# Tuning a minibinder against a bacterial cold-shock domain

The starting design is an 88-residue helical minibinder that lays its third and fourth helices across the strands of a bacterial cold-shock domain (CSD)-containing protein. All structures here are predicted, and every change in binding is computed from them rather than measured.

Target: MPTGRVKWFDPKKGYGFIIGEQGQDVFVHYSSIEGEGFRALKDGEVVSYDLVKGEKGDQARNVRRQPPGPQDSTAGSGDAGAGLSSPSS

Starting design: PKSAEEVAEEVIRMLIKAGRYEFVMGLKRVLRYLKKRRYRDALMVINSVPLFFAKALHAEGSDSPEDDRIMEAMVKLSDMVWELAENQ

Predicted structure:
């Protein structure tokens, strides 16, 4: 499963770019971000995604950001106590 | 619900109205492939377009609601074409 870092994401515009595994820009639109409510990414955030190739550029689908805090048991950022009661957001 | 061809035609009209002629030929290629039911070829073209449009808007510092609507329509089109290609 491809992973990358968010190069930048403009939450007002709802799109941005991921740095792909080969160093390429991969377009990401807010509608491709999985999860509820807050469909935005933060610069430098690590995400996983499906890569859909195009003839001159690529687009990300099913983008999964690292969930904030301990809400998600599989998220890698919850050093304060994974497994709190909130499963997302 | 609109077909992928109808959305492509709508994107072309929006691009012309916004004076963004450099993107029109690419969308016309997408439309031609869609009419021939060559969905994987259409996908290869459309999947690149939002990237280049976003880069153009960023370089200009553009903050236009019309450009935002064009971006949304391009993304919707790419999603529709992806589904068509996956089901072929």
């Amino acid at each position: 499963m491809p992973t990358g870092r968010v190069k930048w994401f403009d939450p007002k515009k709802g799109y941005g770019f991921i740095i792909g595994e080969q160093g390429q820009d991969v377009f990401v639109h807010y509608s491709s971000i999985e999860g509820e409510g807050f469909r935005a990414l933060k610069d430098g955030e690590v995400v996983s995604y499906d890569l859909v190739k195009g003839e001159k550029g690529d687009q990300a689908r099913n983008v999964r950001r690292q969930p904030p805090g301990p809400q998600d048991s599989t998220a890698g950022s919850g050093d304060a106590g994974a497994g709190l009661s909130s499963p997302s957001s | 619900p609109k077909s992928a061809e109808e959305v492509a035609e709508e994107v072309i009209r929006m691009l012309i109205k916004a004076g963004r002629y450099e993107f029109v030929m690419g969308l016309k290629r997408v439309l031609r492939y869609l009419k021939k039911r060559r969905y994987r070829d259409a996908l290869m073209v459309i999947n690149s377009v939002p990237l280049f449009f976003a880069k153009a808007l960023h370089a200009e510092g553009s903050d236009s609601p019309e450009d935002d609507r064009i971006m949304e329509a391009m993304v919707k089109l790419s999603d529709m074409v992806w589904e068509l290609a996956e089901n072929q």

At the centre, binder P50, L51, A54, M71 and V75 cover an aromatic patch formed by target Y15, F17, F27 and H29. Binder M44, N47 and S48 hydrogen-bond to the target backbone from V52 to G57, mostly a loop. Around the rim, binder R29, K55 and D79 form salt bridges with target E55, D25 and R61, respectively, while binder D63 and D68 share target K13.

Each step mutates the incumbent, the best design so far. Mutations carry forward only when predicted binding improves. Residues belong to the binder unless marked as the target's.

## Step 1

N47Y-containing variant N47->Y + D68->S + E72->T is expected to be a much weaker binder. Tyrosine rests against target V52 and Q59 but loses the asparagine's hydrogen bonds. Both salt bridges to target K13 and the hydrogen bond to target H29 also disappear, so the cost may be shared.

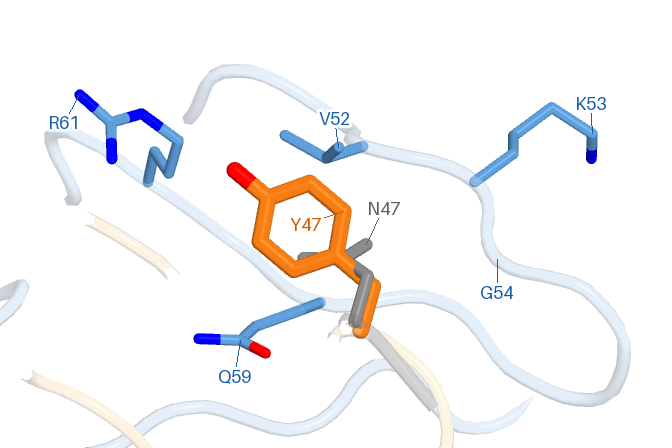
N47->Y near target V52, K53 and Q59, with the old binder laid onto the new pose (old side chain gray, new orange, target residues blue). These views use one predicted model apiece and draw its polar contacts as dashes; some don't hold up in repeat predictions, and the text doesn't count them.

## Step 2

With H58->Y + W82->D, predicted affinity falls. Y58 meets target W8, and D82 gains a salt bridge to target R61 but leaves target V52. The new contacts may not repay the loss of tryptophan's broad surface.

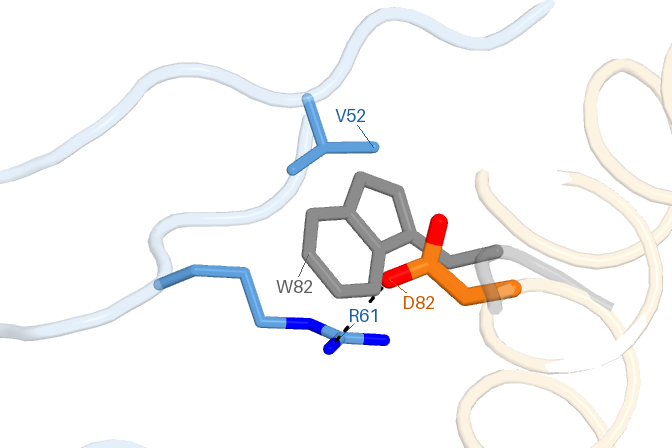
W82->D beside target V52 and R61.

## Step 3

L51->I + A54->V + D79->S is predicted to impair binding. I51 reaches more of the target, V54 exchanges target F27 for W8, and S79 gives up the salt bridge to target R61. Two beta-branched side chains may also suit helix 3 poorly.

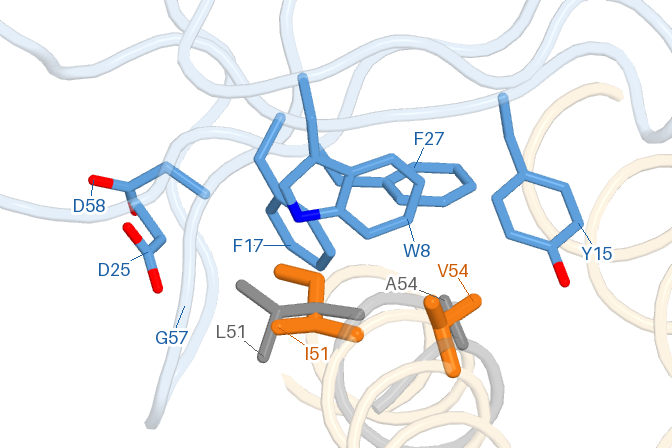
L51->I + A54->V against target W8, Y15, F17 and F27.

## Step 4

L43->T + M44->I + D68->E yields a weaker predicted binder. I44 preserves methionine's contacts with the target loop. E68 keeps its charge, yet neither it nor D63 still pairs with target K13: even a conservative mutation need not preserve a salt bridge.

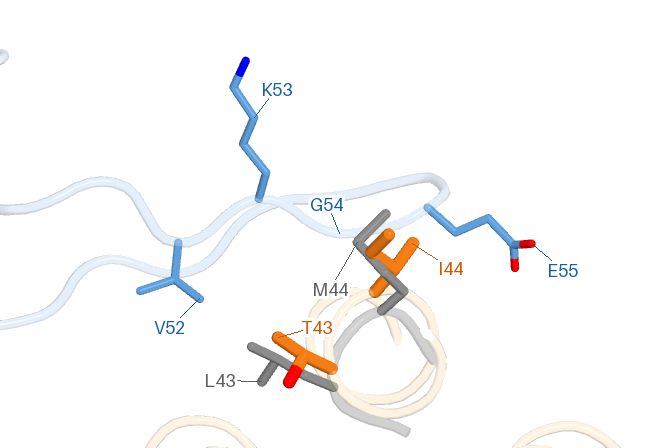
L43->T + M44->I along target V52 to E55.

## Step 5

Predicted affinity drops with V45->I + S78->V. Position 45 stays peripheral, while position 78 loses its backbone hydrogen bond to target R61 and M44 loses packing against target E55. Valine has the same backbone groups as serine, so a local shift seems likely.

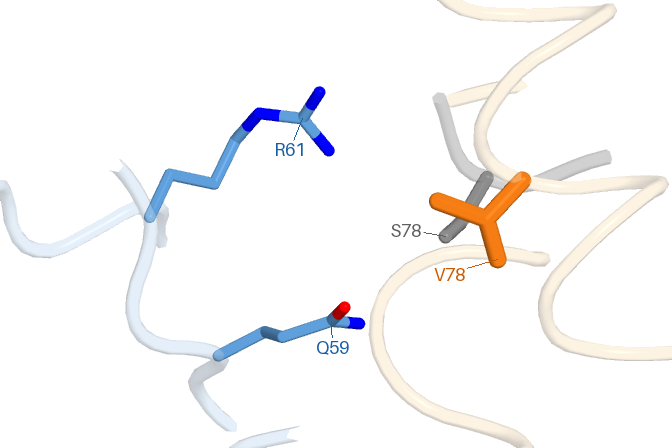
S78->V near target Q59 and R61.

## Step 6

V45->R + M71->Y is predicted to impair binding severely. The variant cannot be placed reliably, so its contacts are unknown. M71 lies against target Y15 and F27 in the incumbent, where a rigid ring might not fit, but the arginine could also be responsible.

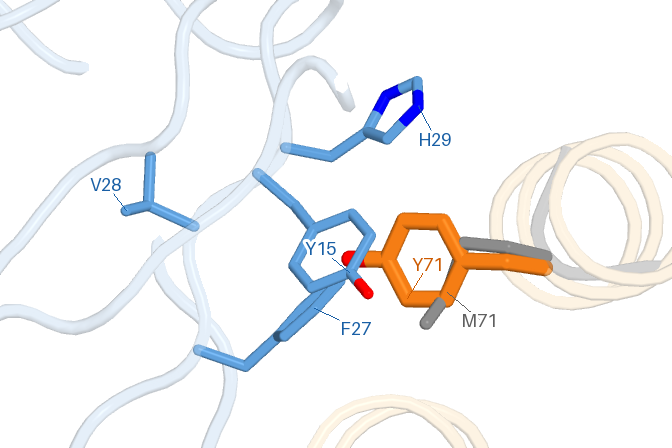
M71->Y near target Y15 and F27, with the variant laid onto the earlier design's pose.

## Step 7

After L43->W + S48->G + F52->L, predicted affinity falls steeply. W43 gains contact with target V52, and L52 stays on target K56. Glycine, however, lacks serine's hydroxyl, and the hydrogen bonds to the backbone of target E55, K56 and G57 vanish. R29 and M44 lose their bonds to target E55 too, suggesting a looser hold on the whole loop.

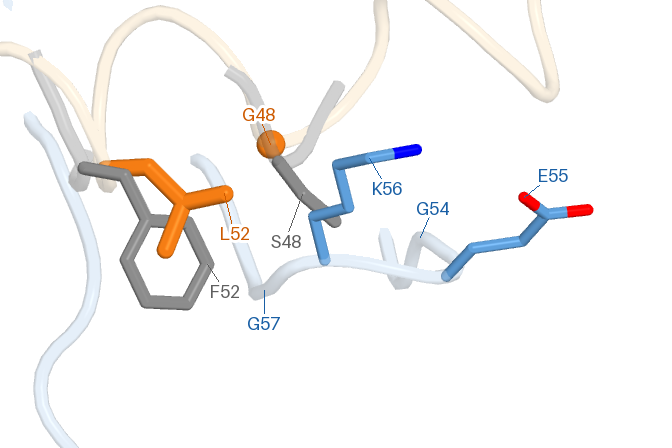
S48->G + F52->L beside target G54 to G57.

## Step 8

L43->Q + M44->R + A54->D is expected to make a far weaker binder. No dependable arrangement emerges. One plausible cause is that aspartate puts a charge where alanine nestles among target Y15, F17 and F27, with little to compensate for shedding water.

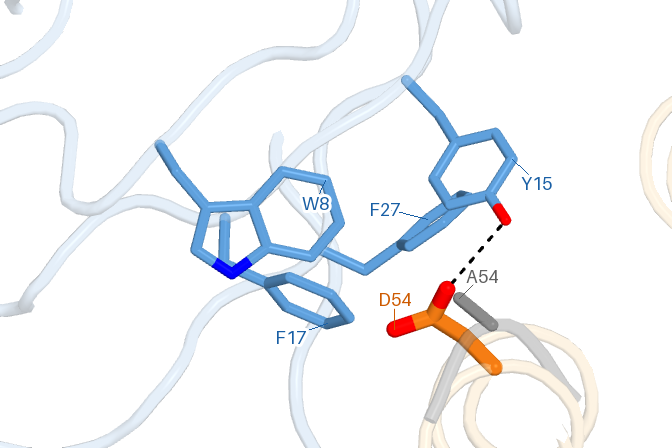
A54->D among target W8, Y15, F17 and F27.

## Step 9

L43->K + L51->V + L57->T lowers predicted affinity. Positions 43 and 57 only graze the target, before and after, and V51 adds target F27 and G57 to its contact with F17. Apart from a lost hydrogen bond between N47 and target V52, the contacts offer little explanation.

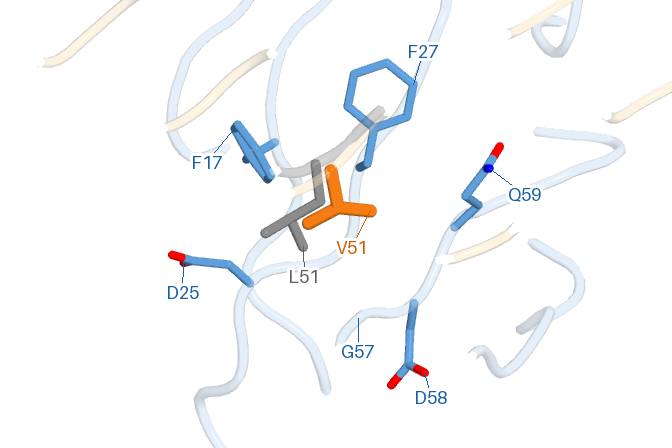
L51->V near target F17, F27 and G57.

## Step 10

For N47->S + A54->E + S78->N, the prediction is much weaker binding. The complex is too uncertain to read contacts from. Shortening N47 could break its hydrogen bonds, and glutamate would bring a charge to the target's aromatic patch.

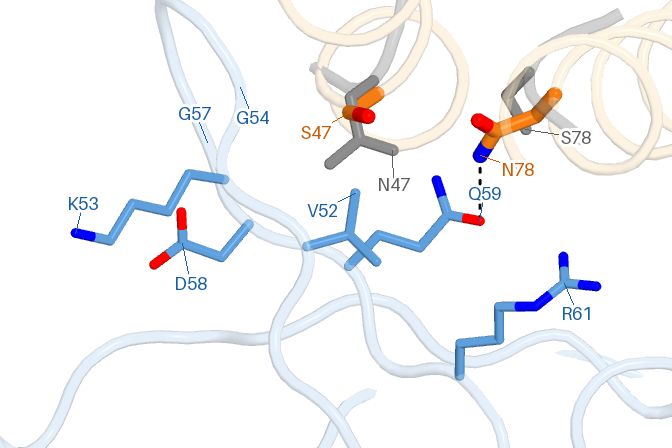
N47->S + S78->N with target V52, K53, Q59 and R61.

## Step 11

L51->R + S64->E is predicted to impair binding greatly. Position 64 remains off the interface. R51 lies across target F17 and F27 and bonds to the backbone of target K56, but S48 loses its bonds to target E55 and G57. The long, charged side chain may unsettle the neighbouring loop contacts.

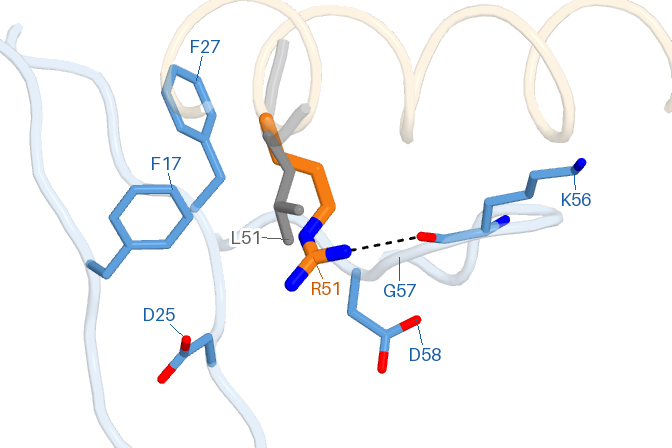
L51->R against target F17, F27, K56 and G57.

## Step 12

A54->E + S62->A sends predicted affinity sharply down. Again, the binder finds no reliable position. Since S62 only brushes target K13 in the incumbent, the charge at 54 is the likelier cause, though it is not tested alone.

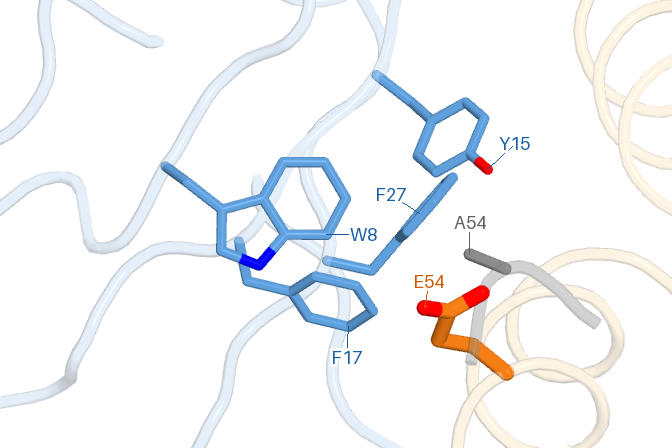
A54->E facing target W8, Y15, F17 and F27.

## Step 13

V45->I + P50->F + V75->L is expected to give a much weaker binder. F50 and L75 retain contact with target F27, and F50 adds target Q59, but N47 and S48 lose bonds to the backbone of target V52 and G57. Extra bulk at the centre may push the binder out of alignment with the loop.

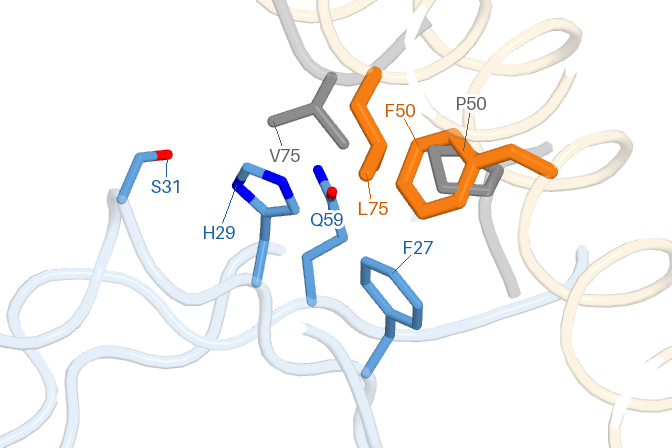
P50->F + V75->L over target F27, H29 and Q59.

## Step 14

With A54->L + M71->L, predicted affinity falls a long way. L71 keeps methionine's partners, target Y15 and F27, while L54 trades target F17 for W8. Leucine is nonpolar, so size may matter at 54 as well as charge.

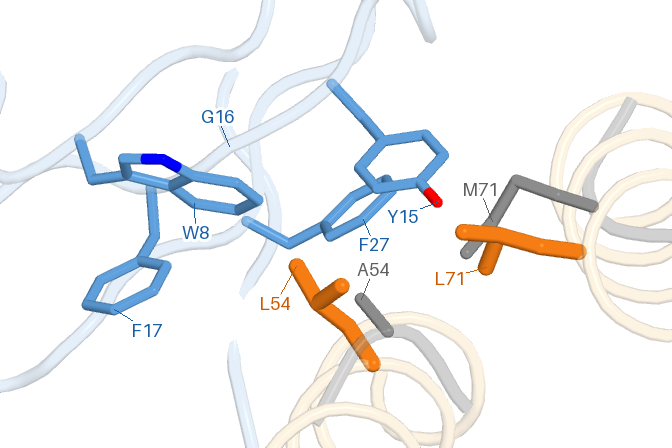
A54->L + M71->L amid target W8, Y15, F17 and F27.

## Step 15

A54->G + M71->L is predicted to impair binding, leaving the starting design as the incumbent. G54 makes a backbone hydrogen bond to target Y15 but loses alanine's packing on the aromatic rings. The previous step shares M71->L and fares worse, so glycine appears less costly than leucine at 54.

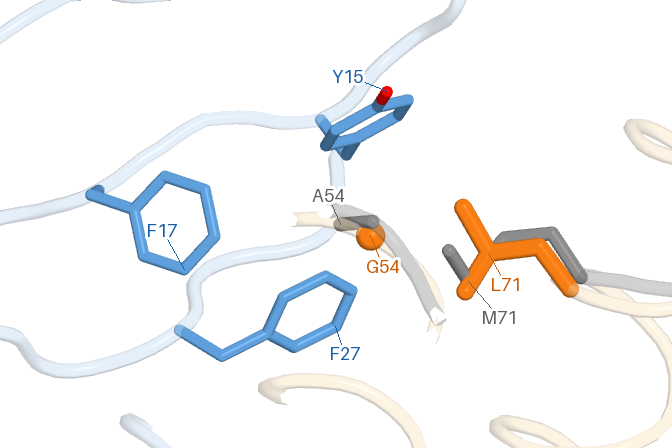
A54->G + M71->L with target Y15, F17 and F27.

## Step 16

L51->Y + A56->V is predicted to improve binding, and the variant becomes the incumbent. Where leucine touches only target F17, tyrosine spans target F17, D25, F27 and G57. Isoleucine, valine and arginine also widen the contact here without a predicted gain, so the ring's fit against aromatic partners may be what counts. Position 56 makes no lasting target contact, but an indirect contribution remains possible.

Elsewhere, E72 gains a hydrogen bond to target Y30. H58 settles against target W8, as it also does in many discarded variants.

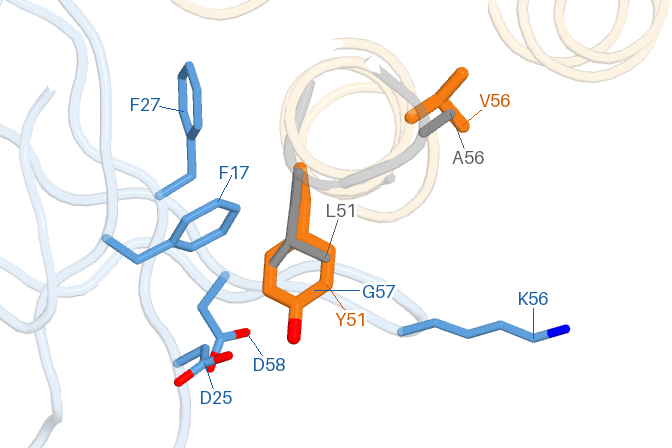
L51->Y + A56->V with target F17, D25, F27 and G57.

## Step 17

With D68->M + E72->D + D79->Y, predicted affinity rises, and these mutations join Y51 and V56 in the incumbent. M68 replaces a salt bridge with packing against target K13 and Y15. D72 hydrogen-bonds to target H29, whereas E72 engages target Y30. Y79 gives up the salt bridge to target R61, lying against that residue and bonding to target S32.

Exposed salt bridges compete with water, so exchanging them for packing could pay, though no single mutation can be credited.

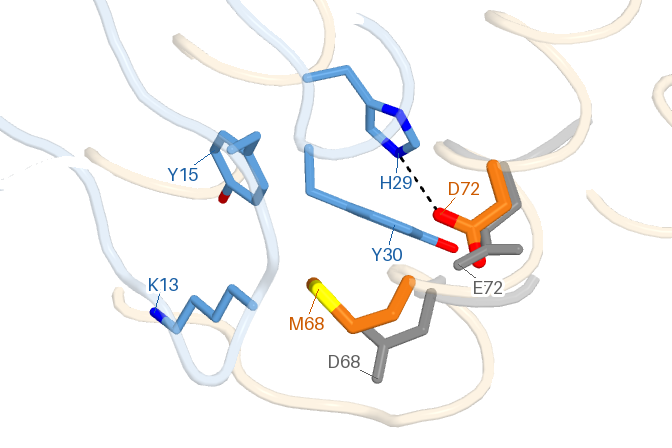
D68->M + E72->D near target K13, Y15, H29 and Y30.

## The final design

The best design carries L51->Y + A56->V + D68->M + E72->D + D79->Y. It is expected to be a far stronger binder than the start, and its interface is predicted with confidence.

Final sequence: PKSAEEVAEEVIRMLIKAGRYEFVMGLKRVLRYLKKRRYRDALMVINSVPYFFAKVLHAEGSDSPEDMRIMDAMVKLSYMVWELAENQ

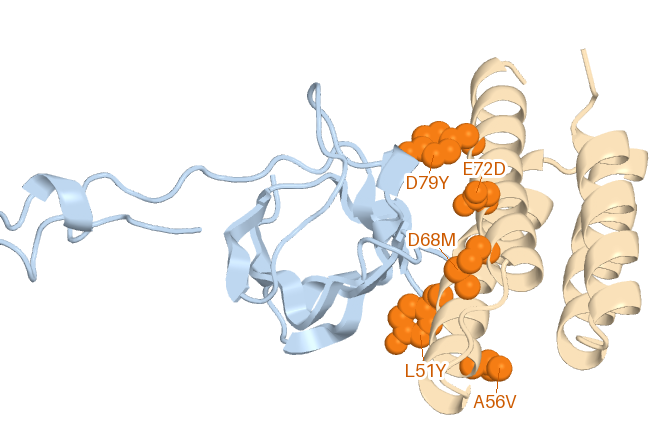
The final complex, with the target pale blue, the binder pale orange and the mutated side chains as orange spheres.

## What this target wants

Because every step combines mutations, preferences at individual positions are inferences.

Over target Y15, F17 and F27, the predictions favor a close, uncharged fit: an aromatic ring at 51, a small alanine at 54, and P50, M71 and V75 left in place. Along the target's V52 to G57 stretch, they favor keeping N47 and S48, whose short polar side chains bond to the backbone, supported by M44.

At the rim, they favor side chains that add packing, with methionine at 68 against target K13 and Y15 and tyrosine at 79 against target R61, alongside a hydrogen-bonding aspartate at 72 for target H29.

The predictions argue against charge at 51 or 54, enlarging or removing the side chain at 54, crowding positions 50, 71 and 75, and giving up hydrogen bonds or salt bridges with nothing in their place.